# Designing a minibinder against peptidyl-tRNA hydrolase

The target is peptidyl-tRNA hydrolase.

Target sequence: MALKLYIAVLDEMPDFMVPTLVAHAVLAAHLQFVQDADAESYKNWLEHSFRKVVVKVNQKEFDKIAQLKCYLGHESTVLDAKKSCAVVFPISQDTIPNVLKFAKMWKPMLN

Starting binder sequence: SEDEEDGYFGYFSDNDPLFNLGKAIYILVFYGEDENNPNVIKARKKLIELVKVFGYQEILDRIKDIKDLSDEDAELASKMFKEIMQ

A model of the two together, with the target as the first chain:
């Protein structure tokens, strides 16, 4: 079973803030997901695959991802505190929506 | 190159034309307003290649059936495809 946890970050987010934003969002998402109706699926991901994928998305992609079962996070000091990180409930690669499948892998801008 | 900087995003398959169609249309729907984006340019070229292999009408019909594409986005994609093929 190839479950992965996708973490979508708005491409407007300054690169240096992304590690802390993601760390905060994943911790908060964990607290939500362990209480979810499908917590057994979440525990399966946690105990077996534990794979995480960070993707960089524009606003149109983010809005579609936000419609999935996810936790929405933000950084209060930038972007007027709008939601800028989506942690998606672990999803099977067999059923992955295109907005996650084709999204850009997150990488910092180098110099 | 842009492909190396964007990793998987700039990747097209050598042997999976349906994957390539889905990805090219994805790039156009989400990034197509940025005509100078190298990935948009590459996606447009990929569509032209697919038409040469499968035909204009076959590709146009398949756009309507792309997974997870809203009616609004499918119409946008069809419009962009027709403009590319003019």
């Amino acid at each position: 079973m190839a479950l992965k946890l996708y973490i979508a970050v708005l491409d407007e987010m300054p690169d240096f803030m992304v590690p802390t934003l993601v760390a905060h969002a994943v911790l908060a998402a964990h607290l939500q997901f362990v209480q979810d109706a499908d917590a057994e699926s979440y525990k399966n991901w946690l105990e077996h695959s534990f794979r995480k994928v960070v993707v960089k998305v524009n606003q149109k992609e983010f809005d579609k991802i936000a419609q999935l079962k996810c936790y929405l996070g933000h950084e209060s000091t930038v972007l007027d505190a709008k939601k800028s990180c989506a942690v998606v409930f672990p999803i099977s690669q067999d059923t992955i929506p295109n907005v996650l499948k084709f999204a850009k892998m997150w990488k910092p801008m180098l110099n | 190159s842009e492909d190396e900087e964007d990793g998987y995003f700039g990747y097209f398959s050598d042997n999976d034309p349906l994957f390539n169609l889905g990805k090219a249309i994805y790039i156009l729907v989400f990034y197509g307003e940025d005509e100078n984006n190298p990935n948009v340019i590459k996606a447009r070229k990929k569509l032209i290649e697919l038409v040469k292999v499968f035909g204009y009408q076959e590709i146009l019909d398949r756009i309507k059936d792309i997974k997870d594409l809203s009616d609004e986005d499918a119409e946008l994609a069809s419009k962009m495809f027709k403009e590319i093929m003019q």

All structures and all shifts in binding described here are computed predictions that no measurement has confirmed.

## The binder's N-terminal loop and first helix

What follows from swapping E to Q at position 4 and L to Q at position 76 of the binder?

Prediction: The variant performs on a par with the start in silico. Position 4 hydrogen-bonds to the target's K107 through its backbone, so the bond survives the change of side chain. In the fourth helix, Q76 hydrogen-bonds to the target's K60, which L76 only grazes, but no net benefit appears. The start remains the working design, the base for each variant until one outperforms it.

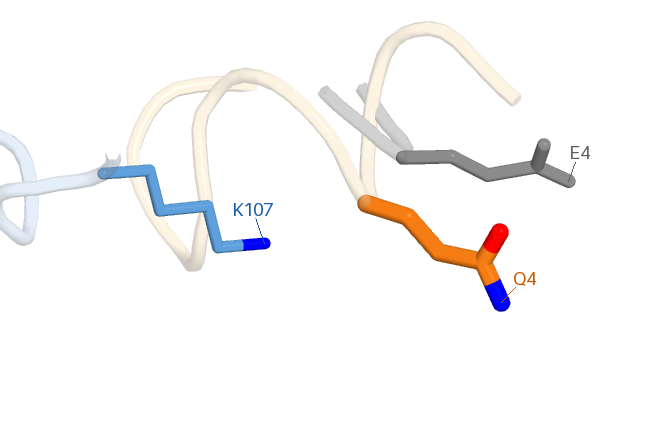
E to Q at position 4 is shown near the target's K107, with the old side chain gray, the new one orange and target residues blue. Here and below, any dashes link polar atoms that lie close in one sampled model; the discussion ignores those that don't recur across predictions.

How does the binder respond to K to L at position 23 and F to G at position 30, both in the first helix?

Prediction: It underperforms in silico. L23 rests against the target's F102, as K23 does. G30 keeps the backbone hydrogen bond to the target's N58 but has no ring to cover K60, E61 and K64. That lost surface is the likelier cause, though contacts also shift around the binder's D6, Y8 and Y26.

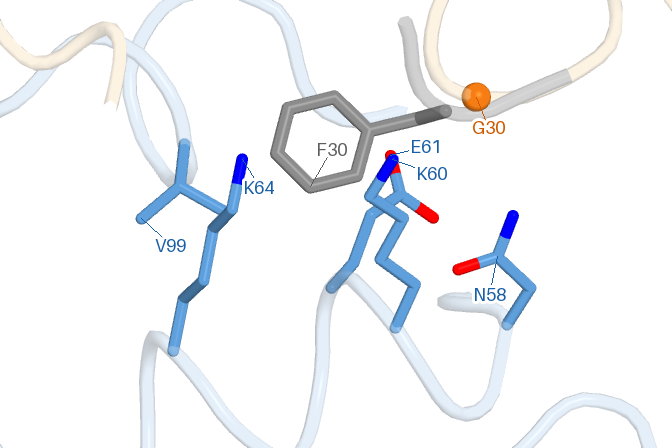
F to G at position 30 is shown with the target's N58, K60, E61, K64 and V99.

What about K to F at position 23 with Y to A at position 31?

Prediction: This variant underperforms by a wide margin in silico, and no reliable binding arrangement emerges. In the working design, Y31 lies against the target's N58 and E61 and hydrogen-bonds to E61. Alanine lacks both the ring and the hydroxyl for this, although a bulkier residue beside the target's F102 may also contribute.

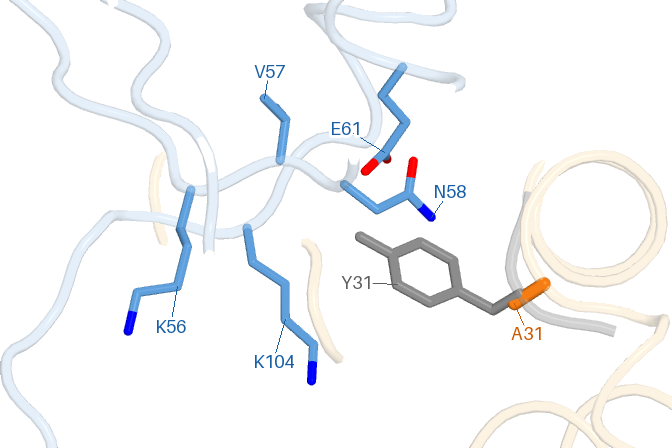
Y to A at position 31 is shown with the target's K56, V57, N58, E61 and K104.

How does D to R at position 6 fare alongside D to S at position 73?

Prediction: The pair heavily underperforms in silico. D6 lies against the target's K104, and D73, in the fourth helix, forms salt bridges with K60 and K64. Neither replacement holds a lasting contact, and the binder's F19 loses the target's K101. Removing two acids and adding a base plausibly suits this lysine-rich surface poorly.

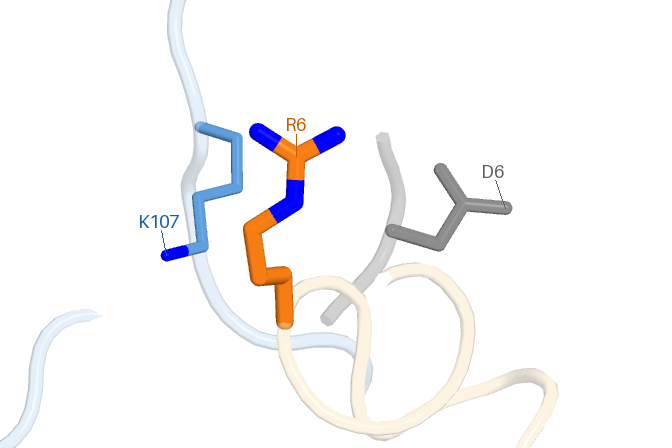
D to R at position 6 is shown near the target's K107, with the old binder superimposed on the new pose.

What is the effect of E to D at position 5 and D to E at position 6?

Prediction: In silico, the variant is about level with the working design, which stays in place. Both loop residues keep their negative charge. Position 5 still only brushes the target's K107, while E6 gives up the contact with K104, suggesting that this contact is dispensable.

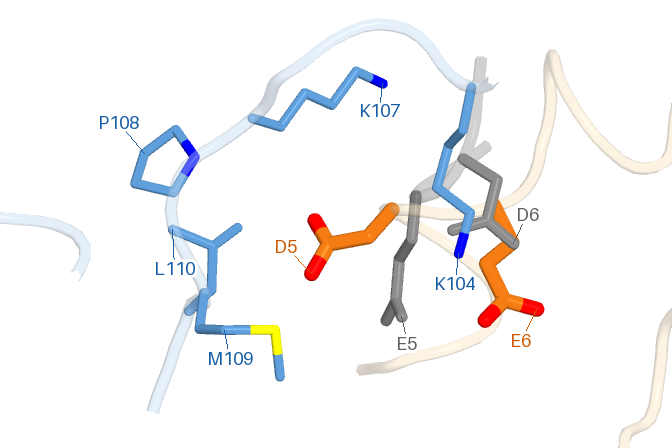
E to D at position 5 and D to E at position 6 are shown with the target's K104, K107, P108, M109 and L110.

## Around the target's E61 and F102

Suppose the binder takes F to L at position 30 and Y to F at position 31. What happens?

Prediction: It underperforms severely in silico and has no dependable pose. Both swaps look conservative, but leucine lacks the flat ring that lies across the target's K60, E61 and K64, and phenylalanine lacks the hydroxyl to bond with E61. Either loss, or both, could be responsible.

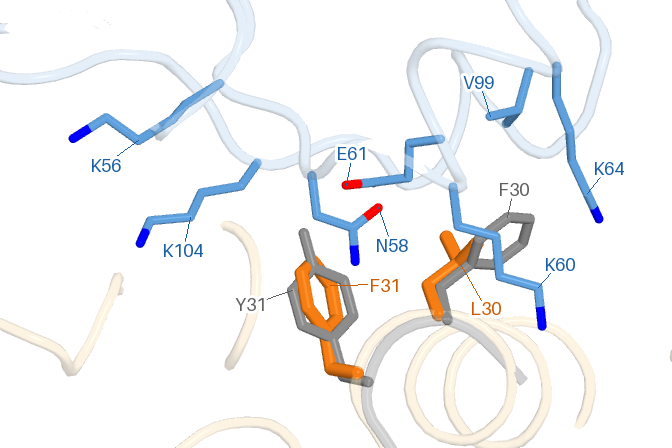
F to L at position 30 and Y to F at position 31 are shown with the target's K56, N58, K60, E61, K64, V99 and K104.

Where do D to Y at position 6 and L to I at position 76 leave the binder?

Prediction: The variant underperforms in silico. Y6 trades the target's K104 for a glancing contact with M105, and I76 loses a faint touch on K60. Since E6 also gives up K104 without harm, these contacts explain little. The missing negative charge may matter more.

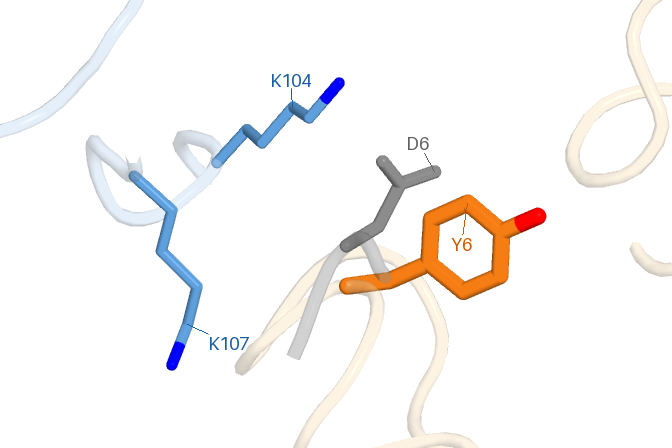
D to Y at position 6 is shown with the target's K104 and K107.

What comes of G to K at position 22 with F to A at position 30?

Prediction: The design greatly underperforms in silico, with no trustworthy placement on the target. G22 sits just within reach of the target's F102, so lysine brings a long, positive side chain toward a helix that already carries K101. Alanine removes the ring at position 30. Because the variant with G30 still finds a pose, K22 may be adding to the damage.

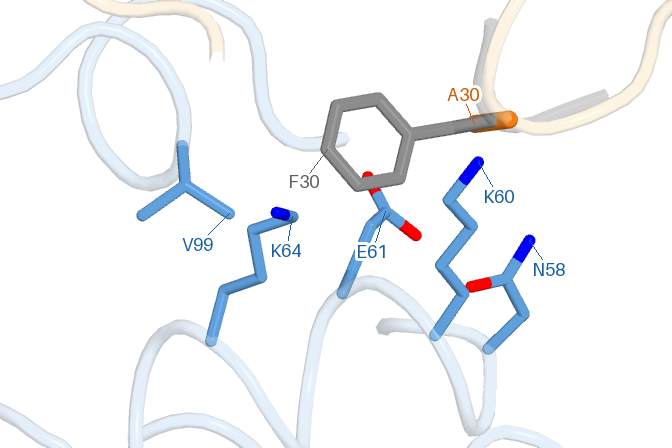
F to A at position 30 is shown with the target's N58, K60, E61, K64 and V99, the variant overlaid on the earlier design's pose.

How do F to Y at position 19 and Y to E at position 31 perform together?

Prediction: They underperform sharply in silico, leaving the binding arrangement uncertain. The first swap adds a hydroxyl to the ring that meets the target's K101 and F102. The second removes a ring and puts an acid where tyrosine bonds to the target's acidic E61, making it the stronger suspect.

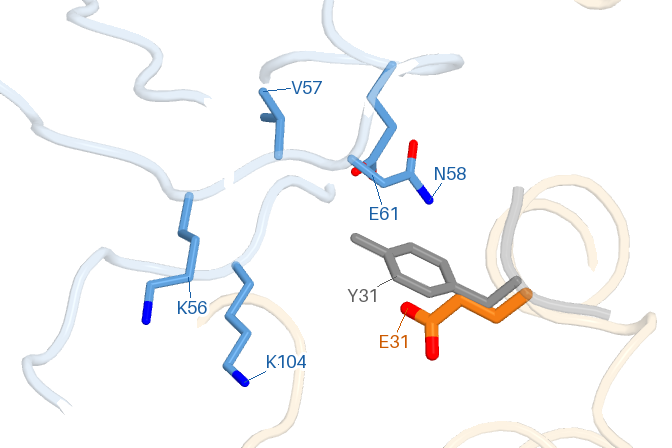
Y to E at position 31 is shown with the target's K56, V57, N58, E61 and K104.

What results from Y to S at position 26 and L to M at position 76?

Prediction: This combination underperforms in silico. Y26 spans two target helices, hydrogen-bonding to E61 and nestling against E61, N98, V99 and F102. Serine reaches only F102, while M76 skims K60 much as leucine does. The binder's F30 picks up V99, but its D6 and D68 lose the target's K104 and P97. The shortened side chain at position 26 probably accounts for most of the decline.

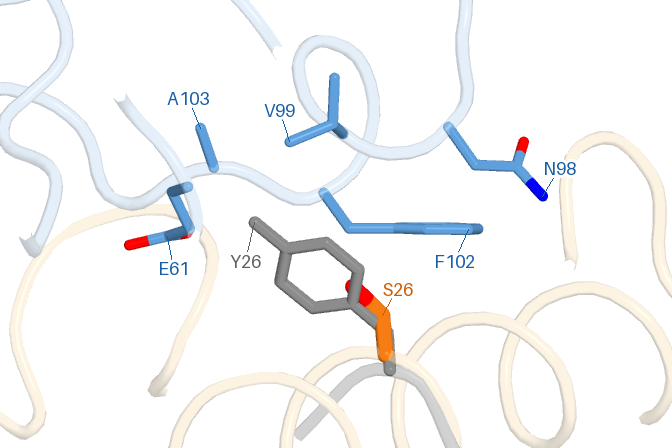
Y to S at position 26 is shown with the target's E61, N98, V99, F102 and A103.

What is expected from F to A at position 9 and Y to R at position 31?

Prediction: The variant strongly underperforms in silico. R31 forms a salt bridge with the target's E61 and hydrogen-bonds to the backbone of F102, but loses tyrosine's snug fit against N58 and E61. A9 only grazes the target's F102 and K104, where F9 rests firmly on K104, and the binder's D6 loses K104 too. The new polar bonds apparently cannot make up for two missing rings.

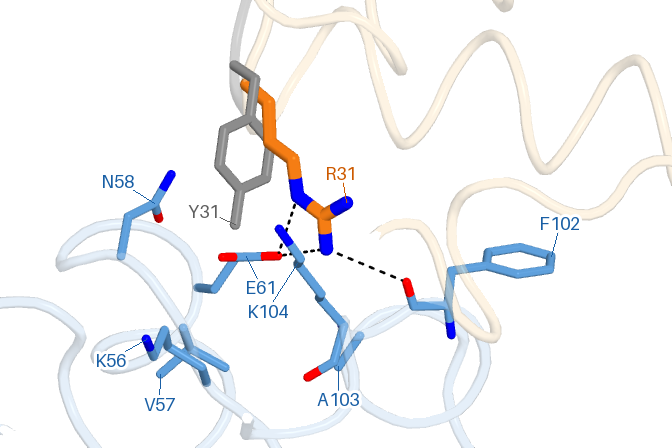
Y to R at position 31 is shown with the target's K56, V57, N58, E61, F102, A103 and K104.

How does G to K at position 22 behave when paired with D to E at position 68?

Prediction: In silico it underperforms drastically, and no credible pose is found. The binder's loop residue D68 sits against the target's P97 and hydrogen-bonds to the backbone of N98, a fit that a longer acid might upset. Both variants carrying K22 lack a clear pose, which casts suspicion on that lysine without isolating it.

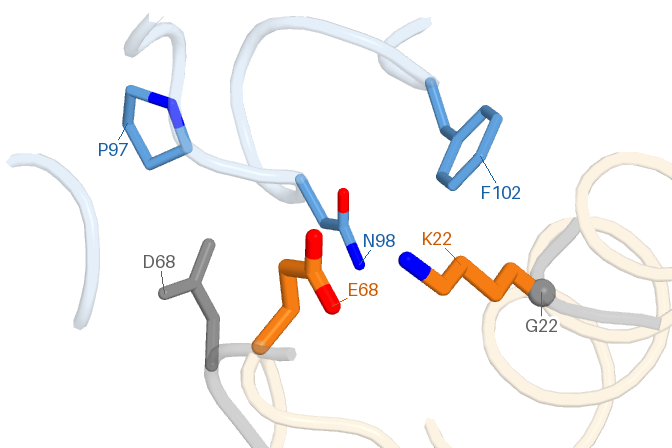
D to E at position 68 and G to K at position 22 are shown with the target's P97, N98 and F102, the variant overlaid on the earlier design's pose.

What do G to M at position 7 and F to N at position 30 do?

Prediction: Together they underperform in silico. Position 7 remains at the fringe of the target's K107. N30 keeps the backbone bond to the target's N58, touches E61 and hydrogen-bonds to K64, but no longer covers K60. The binder's F9 gains the target's A103, while D6 and Y26 lose K104 and N98. A small polar group seems an incomplete substitute for the ring.

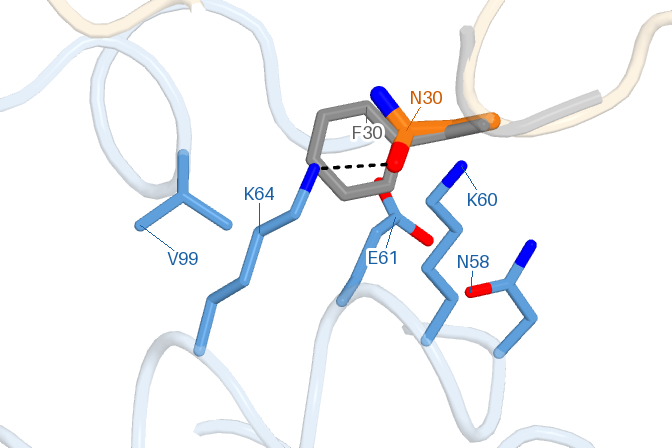
F to N at position 30 is shown with the target's N58, K60, E61, K64 and V99.

## Around the target's K101, K104 and K64

What happens with S to D at position 13 and F to E at position 19?

Prediction: The variant outperforms the working design in silico and replaces it, carrying both swaps forward. F19 lies against the target's K101 and F102, whereas E19 keeps the F102 contact and forms a salt bridge with K101. That bridge is the likeliest source of the gain. Loop position 13 has no lasting target contact before or after, though its new charge could help at a distance.

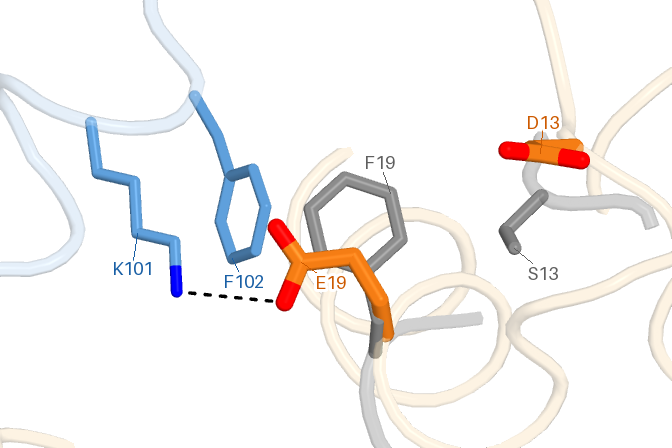
F to E at position 19 and S to D at position 13 are shown with the target's K101 and F102.

On that background, how do G to D at position 22 and S to D at position 70 fare?

Prediction: This pair outperforms in silico, and both swaps join the working design. D22 settles against the target's F102, which glycine scarcely reaches. In the binder's loop, D70 turns serine's slight contact with the target's K64 into a salt bridge. Either may supply the gain. The contrast with K22 suggests that position 22 has room for a side chain if it is short or acidic.

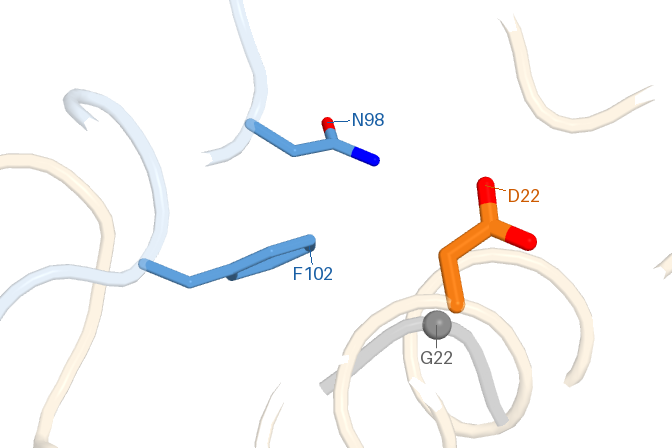
G to D at position 22 is shown with the target's N98 and F102.

What is the outcome of F to I at position 9 and D to A at position 70?

Prediction: The variant underperforms the updated working design in silico. I9 still leans on the target's K104, but A70 cannot form the salt bridge with K64. The binder's Y31 also loses a contact with K104, and D68 loses its bond to the target's N98 backbone. This supports a role for the acid at position 70, although the swap at position 9 may share the blame.

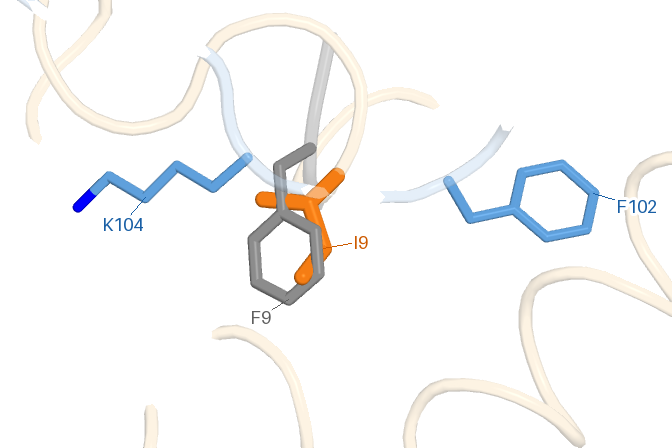
F to I at position 9 is shown with the target's F102 and K104.

How does the binder take E to I at position 5 and V to R at position 29?

Prediction: It underperforms by a large margin in silico, so neither swap is kept. I5 loses faint contacts with the target's K4 and M105. V29 makes a backbone hydrogen bond to the target's K60, while R29 loses that bond and places a positive charge near K64. The binder's E33 gains a salt bridge with K60 as D73 loses one. Repulsion at this lysine pair is a plausible cause.

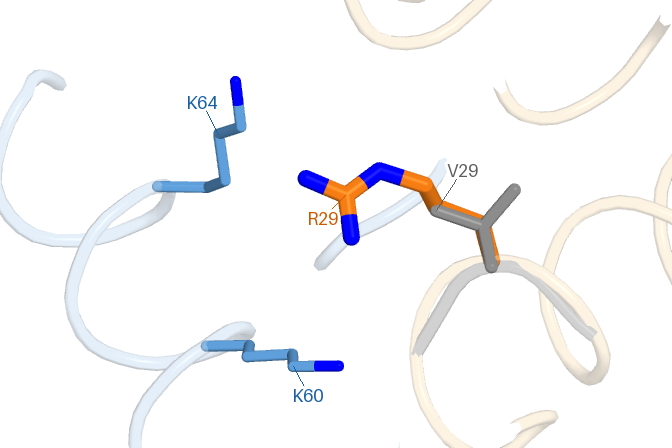
V to R at position 29 is shown with the target's K60 and K64.

## The complete interface

The best design carries S to D at position 13, F to E at position 19, G to D at position 22 and S to D at position 70. It far outperforms the start in silico, and its interface is predicted with confidence.

Final binder sequence: SEDEEDGYFGYFDDNDPLENLDKAIYILVFYGEDENNPNVIKARKKLIELVKVFGYQEILDRIKDIKDLDDEDAELASKMFKEIMQ

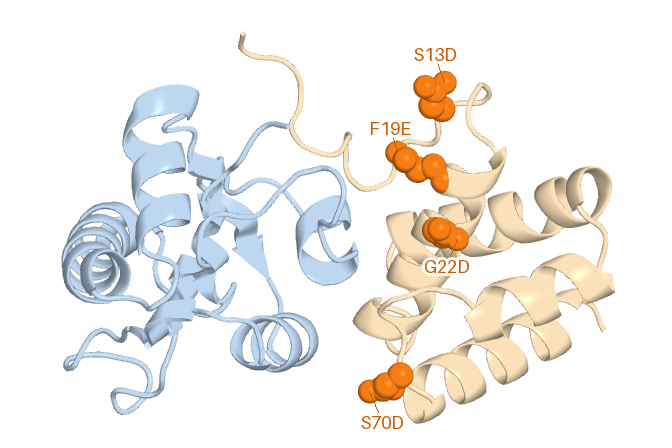
The whole final complex is shown with the target pale blue, the binder pale orange and the side chains that differ from the start as orange spheres.

The predictions favor an aromatic core on the binder's first helix. Y26 reaches from the target's E61 to N98, V99 and F102, F30 covers K60, E61 and K64, and Y31 meets N58, E61 and K104. Both tyrosines hydrogen-bond to E61. Every variant that alters one of these three rings underperforms, though each also carries another swap.

Around that core, the predictions favor acids facing the target's lysines: the binder's E19 opposite K101, D70 opposite K64, and D73 opposite K60 and K64. The best design also keeps D22 and K23 against the target's F102, F9 against K104, and the short D68 beside P97 and the N98 backbone. Binder positions 4, 5, 6 and 76 appear more forgiving, at least of the mild polar swaps tried.

The changes to avoid, on these predictions, are shrinking or replacing the core rings, removing the acids that face the target's K60 and K64, and adding positive charge at binder positions 6, 22 or 29.